Interviewer: An arginine stands out on a loop of our target, a NifB/NifX family molybdenum-iron cluster-binding protein from Sedimentibacter.

The target sequence is: MKIALPAGEKNMNSDVYESYGRSPYIFMYNSVTKESEFLDNSAVLNQGAAGIRVSQVVADNGVKVLIAPRCGENAQKILNNAEVLIYQSVPGTLQHNINEYFSDNLKLLNDFHPGFHGK

The starting minibinder is: SKESISALISILISLVASGNGKAAIEIIDIIERKLREEGASEELIEKYKDELDKDEDEDALKALFQ

The predicted pose of the binder on its target:
Amino acid sequence: MKIALPAGEKNMNSDVYESYGRSPYIFMYNSVTKESEFLDNSAVLNQGAAGIRVSQVVADNGVKVLIAPRCGENAQKILNNAEVLIYQSVPGTLQHNINEYFSDNLKLLNDFHPGFHGK
Amino acid sequence: SKESISALISILISLVASGNGKAAIEIIDIIERKLREEGASEELIEKYKDELDKDEDEDALKALFQ
């Protein structure tokens, strides 16, 4: 599955960026293929509504999990519609947070669908 | 333009509430374009953009243009 994290540098040993919608890069990691990439988010920062725009980019890239320190309400509405789960990051690197996710150590931020099994 | 900025803001809020980011982005860009056509200052346009990144209050967005 594909996991996204906001990044300040093109380096997975850099820290998770403090502002999801305003990060210079979005780090994408595929846990099946082990492939990764950094998407340049700088164009979004110049256009306004950065949280909405980056969330649509995350959704369009087939991301299933976002790991971020915070996520605004409008960004969450877009991510919820795309069924993206949002986990709260902890202080540390992109790599550390990916490890914490797979260890089930991160707090889920969104309950985007009470009974999203179709109650 | 005959379209009210207030009406476009109402449409935007509805699209965001439904999670329709693609259409929301289109309306965001239309509003910015109309503001520039109507002579809005860069300060007002920047304030509009900043409000879009906050937990959204429709009344706060509309108040920018009153």

How do they meet?

Designer: That arginine, target R22, forms a salt bridge with binder D53, while binder D29 pairs with target R53. All structures and binding effects here are a model's plausible guesses, not measurements. Each variant carries substitutions in the binder and is compared with the template, the best design so far.

Interviewer: Do G21→D, K22→R and D29→Y make the binder less effective?

Designer: Yes, far less, by prediction. In the template's second helix, G21 lies near target Q56 and I78, K22 engages target Q56 and D60, and D29 makes its salt bridge. The variant cannot be placed reliably, so the cause is unclear.

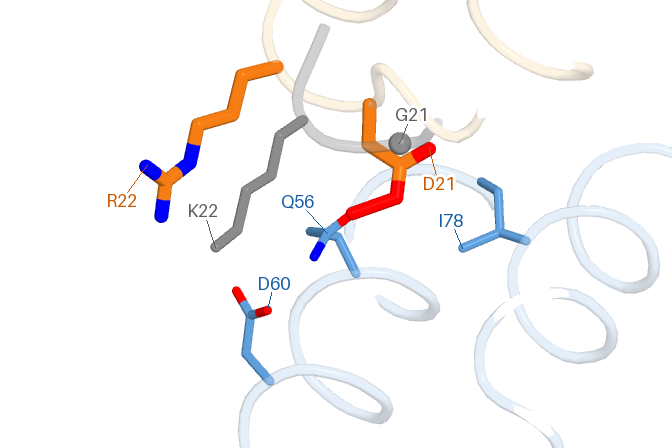
G21→D and K22→R near target Q56, D60 and I78, with old side chains gray, new ones orange and target residues blue. Dashes in these pictures mark polar contacts in a single prediction; only those that persist from model to model count as bonds in the text.

Interviewer: Are I25→H and E56→L deleterious?

Designer: Yes, severely, the model predicts. Binder I25 rests against target R53 and Q56, while loop residue E56 grazes target N74. Polar histidine may suit that packing poorly, but no dependable pose emerges.

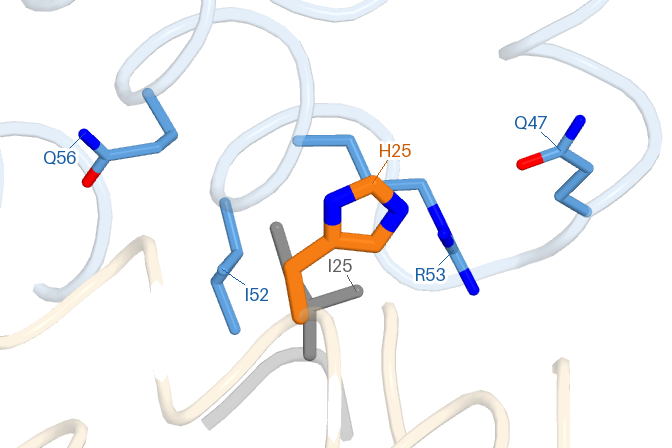
I25→H with target Q47, I52, R53 and Q56.

Interviewer: Do S18→F and I25→M bring stronger binding?

Designer: No, predicted binding weakens. F18, in the first helix, only brushes target N81, as serine does, and M25 keeps isoleucine's partners. Binder K49 gains a backbone hydrogen bond to target Q47, but D53 loses one to target A49. Flexible methionine may fit less snugly.

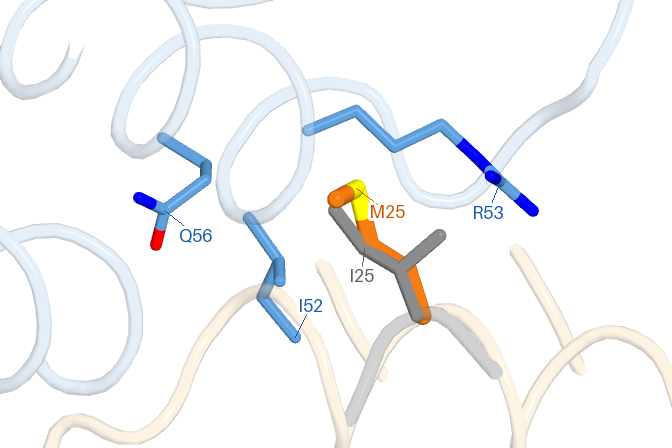
I25→M with target I52, R53 and Q56.

Interviewer: Which way does binding move with G19→E, D29→G and E32→N?

Designer: Sharply downward, in the prediction. Loop residue 19 trades its backbone hydrogen bond to target N81 for packing against target K77 and N81, and G29 gives up the salt bridge. N32's new bond to the backbone of target Q47 apparently cannot compensate.

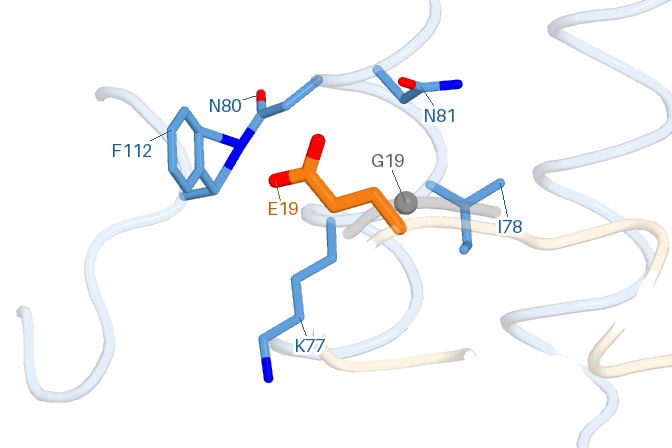
G19→E with target K77, I78, N80, N81 and F112.

Interviewer: Is the binder less effective with G21→W, D55→H and E56→L?

Designer: Yes, it is expected to be. W21 leans on target I52, N74, K77 and I78, and L56 reaches target I52. However, H55 drops aspartate's bond to the backbone of target E73, binder V16 leaves target N74, and K22 loses its hydrogen bond to target Q56. Tryptophan's bulk may displace its neighbours.

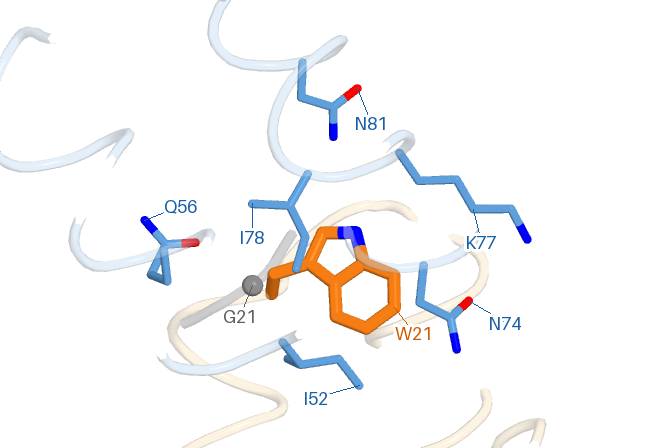
G21→W with target I52, Q56, N74, K77, I78 and N81.

Interviewer: Do A17→P, G21→N and K49→Y harm binding?

Designer: Yes, predicted binding suffers greatly. In the template, A17 skims target K77, and K49, in the third helix, lies along target Q47 and G48. Proline could disrupt the first helix, but the pose is too uncertain to tell.

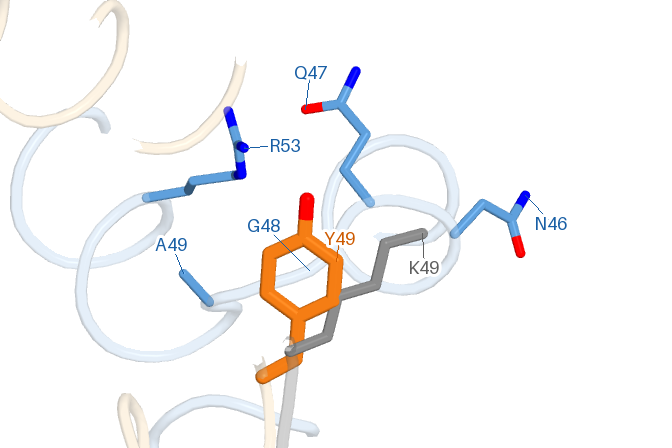
K49→Y with target N46, Q47, G48, A49 and R53.

Interviewer: Do D55→S and E56→Y strengthen binding?

Designer: Yes, stronger binding is predicted, and this becomes the template. S55 bonds through the backbone to target N74 in place of E73. Y56 settles against target A49, I52 and N74, and binder I25 also reaches I52. The ring plausibly covers this partly nonpolar patch better than glutamate.

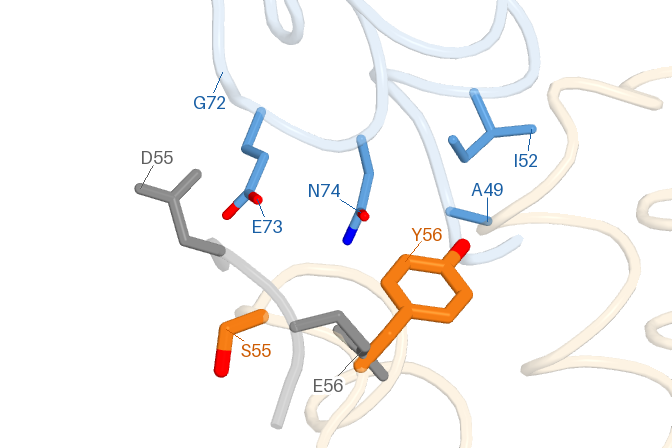
D55→S and E56→Y with target A49, I52, G72, E73 and N74.

Interviewer: What direction do A17→N, A23→E and Y56→E take us?

Designer: Downward: modelled binding deteriorates. N17 hydrogen-bonds to target K77, and E23 makes no lasting contact. E56 forms a salt bridge with K77, but abandons target A49 and I52 and approaches the like charge of target E73. S55 also loses its bond. Repulsion and lost packing may outweigh the gains.

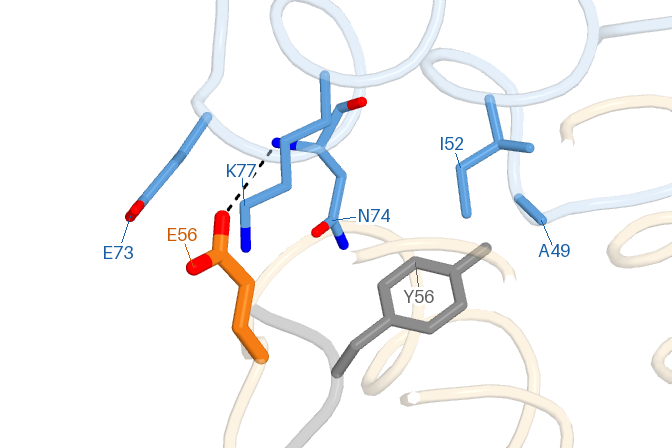
Y56→E with target A49, I52, E73, N74 and K77.

Interviewer: Do D29→N and S55→D reduce effectiveness?

Designer: No, predicted binding is about equal, so the template stays. N29 holds target R53 by a hydrogen bond instead of a salt bridge. D55 touches target G72 and bonds to the E73 backbone, while I25 slips off target I52. Gains and losses may cancel.

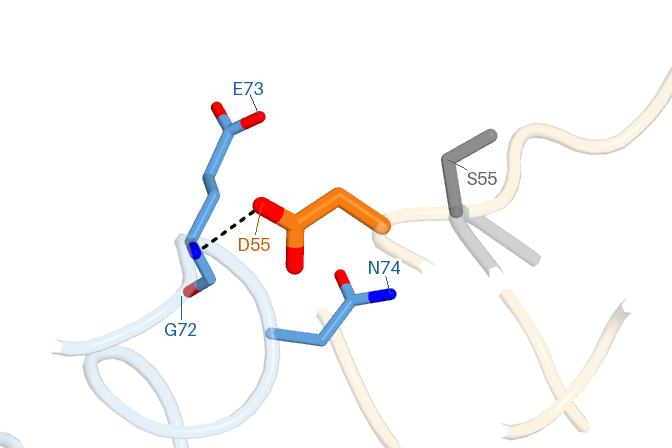
S55→D with target G72, E73 and N74.

Interviewer: Is combining S4→K, E51→A and S55→D detrimental?

Designer: No, it is predicted to be advantageous, and all three carry forward. D55 now hydrogen-bonds to both target N74 and the E73 backbone, though Y56 leaves target I52. Neither K4 nor A51 steadily touches the target. Removing nearby E51's charge might help aspartate settle, but no substitution is isolated.

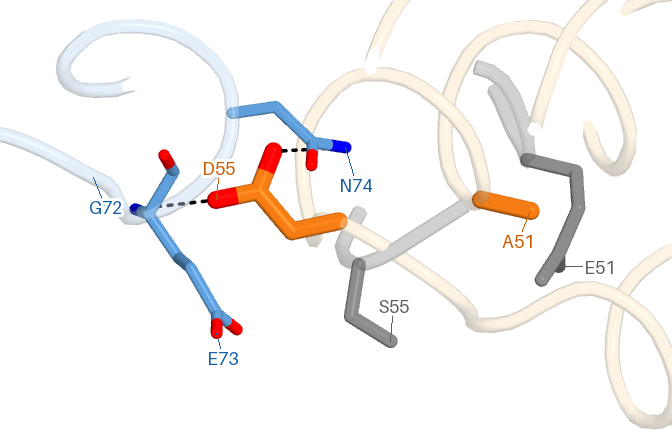
S55→D and E51→A with target G72, E73 and N74.

Interviewer: Is binding stronger with S14→P, E38→A and D59→E?

Designer: No, it is computed to weaken. None of these helical positions holds the target before or after, yet D55 loses its hydrogen bond to target N74. Proline, lacking a backbone amide hydrogen, may distort the first helix.

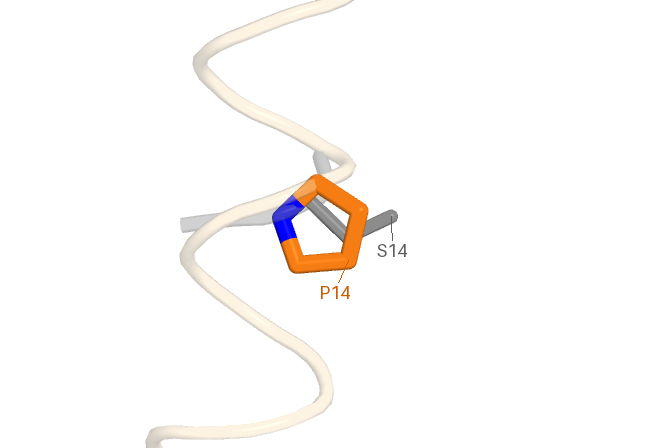
S14→P, with no target residue close enough to draw.

Interviewer: Where does binding go with A17→N, A23→E and Y56→A?

Designer: Upward: predicted binding improves, giving a new template. N17's amide bonds to target K77, which alanine only grazes, and E23 stays out of contact. Y56 has no stable partner in the outgoing template, so losing it probably costs little. The earlier variant with glutamate at 56 fares worse, which suggests that charge is unwelcome, although its template differs.

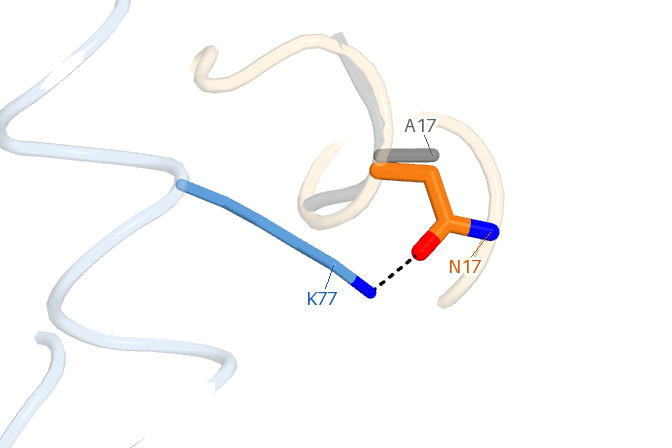
A17→N with target K77.

Interviewer: Do N17→A and D59→E leave the binder less effective?

Designer: No, about equally effective in the model, and the template keeps N17. Alanine forfeits the bond to target K77, while residue 59 stays clear of the target. That bond therefore seems dispensable, and may not explain the preceding gain.

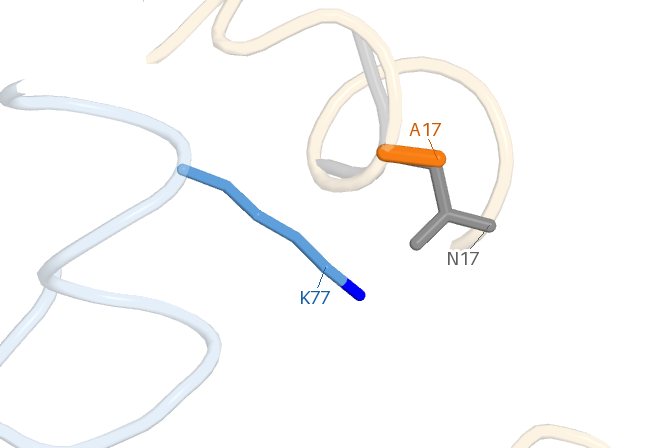
N17→A with target K77.

Interviewer: Are V16→N and L52→M damaging?

Designer: Yes, according to the prediction. N16 stays against target N74 and adds a bond to its backbone, and M52 covers target A49 as leucine does. Meanwhile the template's backbone hydrogen bond between binder G21 and target Q56 disappears. The original branched, nonpolar side chains may seat the helices better.

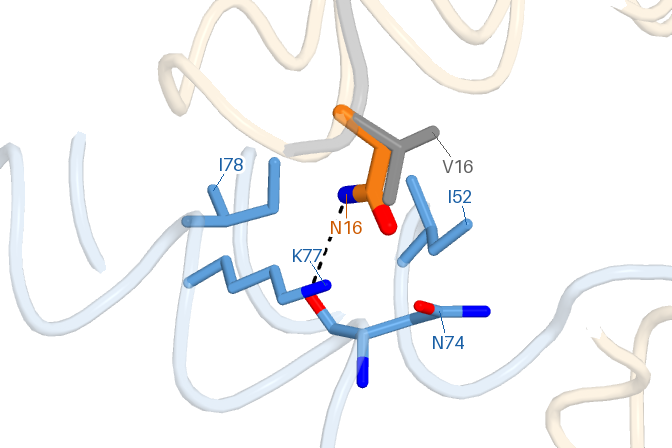
V16→N with target I52, N74, K77 and I78.

Interviewer: Do L35→F and D53→G tighten binding?

Designer: No, expected binding falls steeply. Residue 35 has no regular target contact either way. D53's carboxylate suits both the positive target R22 and the backbone of target A49 and A50, and glycine loses all of that. Binder K49 also releases the backbone of target N46. Losing D53 is the likeliest cause, though F35 could disturb the fold.

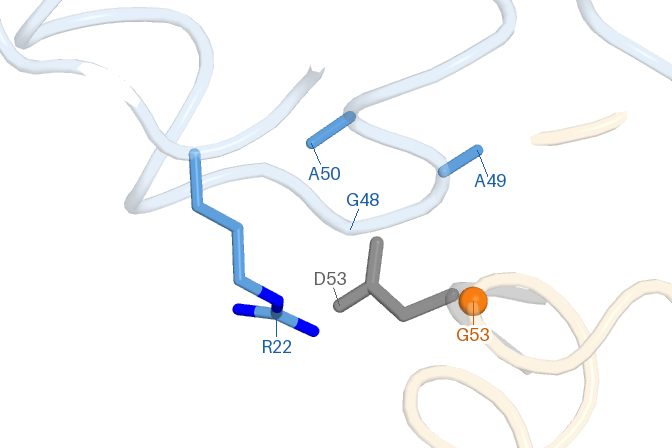
D53→G with target R22, G48, A49 and A50.

Interviewer: How does binding shift with E32→Y, L52→A and D55→I?

Designer: Far downward, as modelled. Y32 gains a bond to the backbone of target Q47, but A52 scarcely reaches target A49, and nonpolar I55 cannot replace aspartate's hydrogen bonds to target E73 and N74. D53 also loses its bond to A49, suggesting that this stretch of the binder works as a unit.

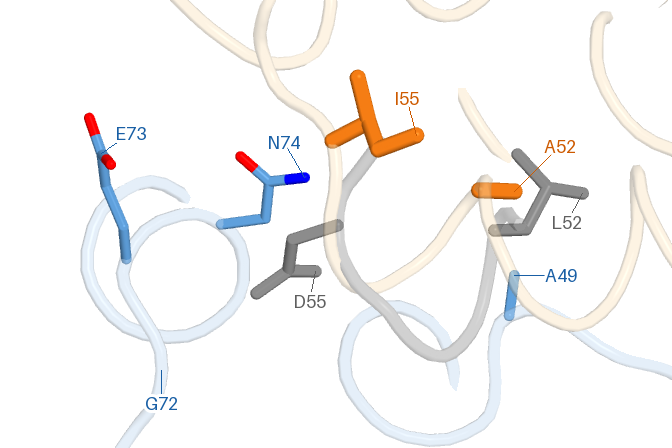
D55→I and L52→A with target A49, G72, E73 and N74.

Interviewer: Do V16→Q, G21→I and L52→V make it less effective?

Designer: Yes, drastically, by prediction. In the template, V16 meets target N74, G21 bonds to target Q56, and L52 covers target A49. The variant finds no trustworthy pose. Every variant that enlarges G21 fares worse, hinting at limited room, though each includes other substitutions.

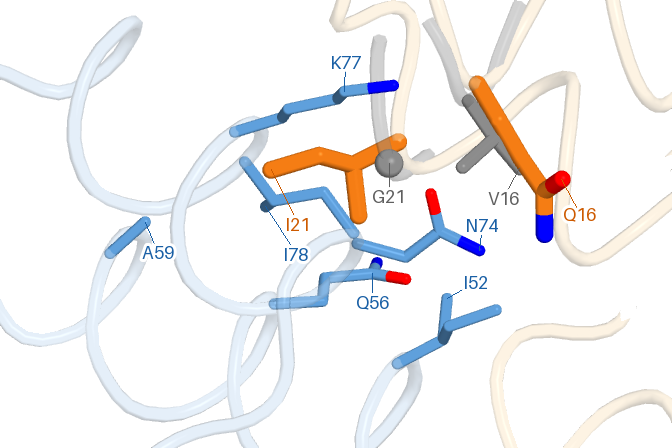
G21→I and V16→Q with target I52, Q56, A59, N74, K77 and I78.

Interviewer: Which design is best overall, and what does this target want?

Designer: The best carries S4→K, A17→N, A23→E, E51→A and E56→A, with D55 restored. Its predicted binding is far better than the start's, with a confidently modelled interface.

Its sequence is: SKEKISALISILISLVNSGNGKEAIEIIDIIERKLREEGASEELIEKYKDALDKDADEDALKALFQ

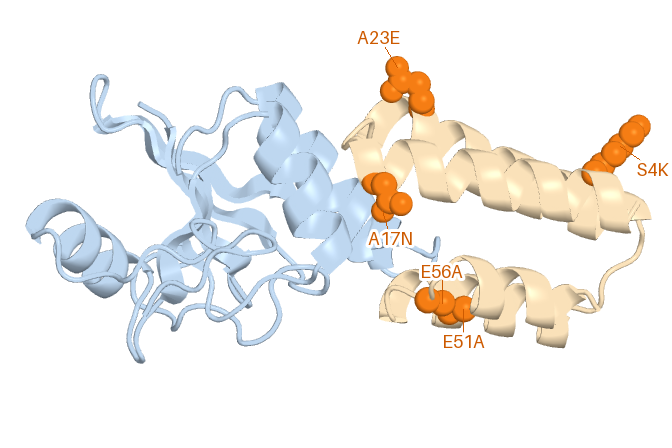
The final complex, with target pale blue, binder pale orange and side chains that differ from the start as orange spheres.

Designer: The predictions favor aspartate at binder 53, against target R22, A49 and A50, and at 55, against target E73 and N74, where serine is also workable. Target R53 suits an acidic or amide partner at binder 29.

They favor branched, nonpolar V16, I25 and L52 on the binder, against target N74, I52 and A49 respectively. Binder G19 and G21 stay tiny and bond through the backbone to target N81 and Q56, while K22 and K49 lie along target Q56 and Q47. The bond from binder N17 appears optional.

They disfavor bulk at binder 21, proline in the first helix, a negative charge at 56 beside target E73, and stripping the polar side chains from 29, 53 or 55. Since substitutions always come in groups here, each preference remains an inference.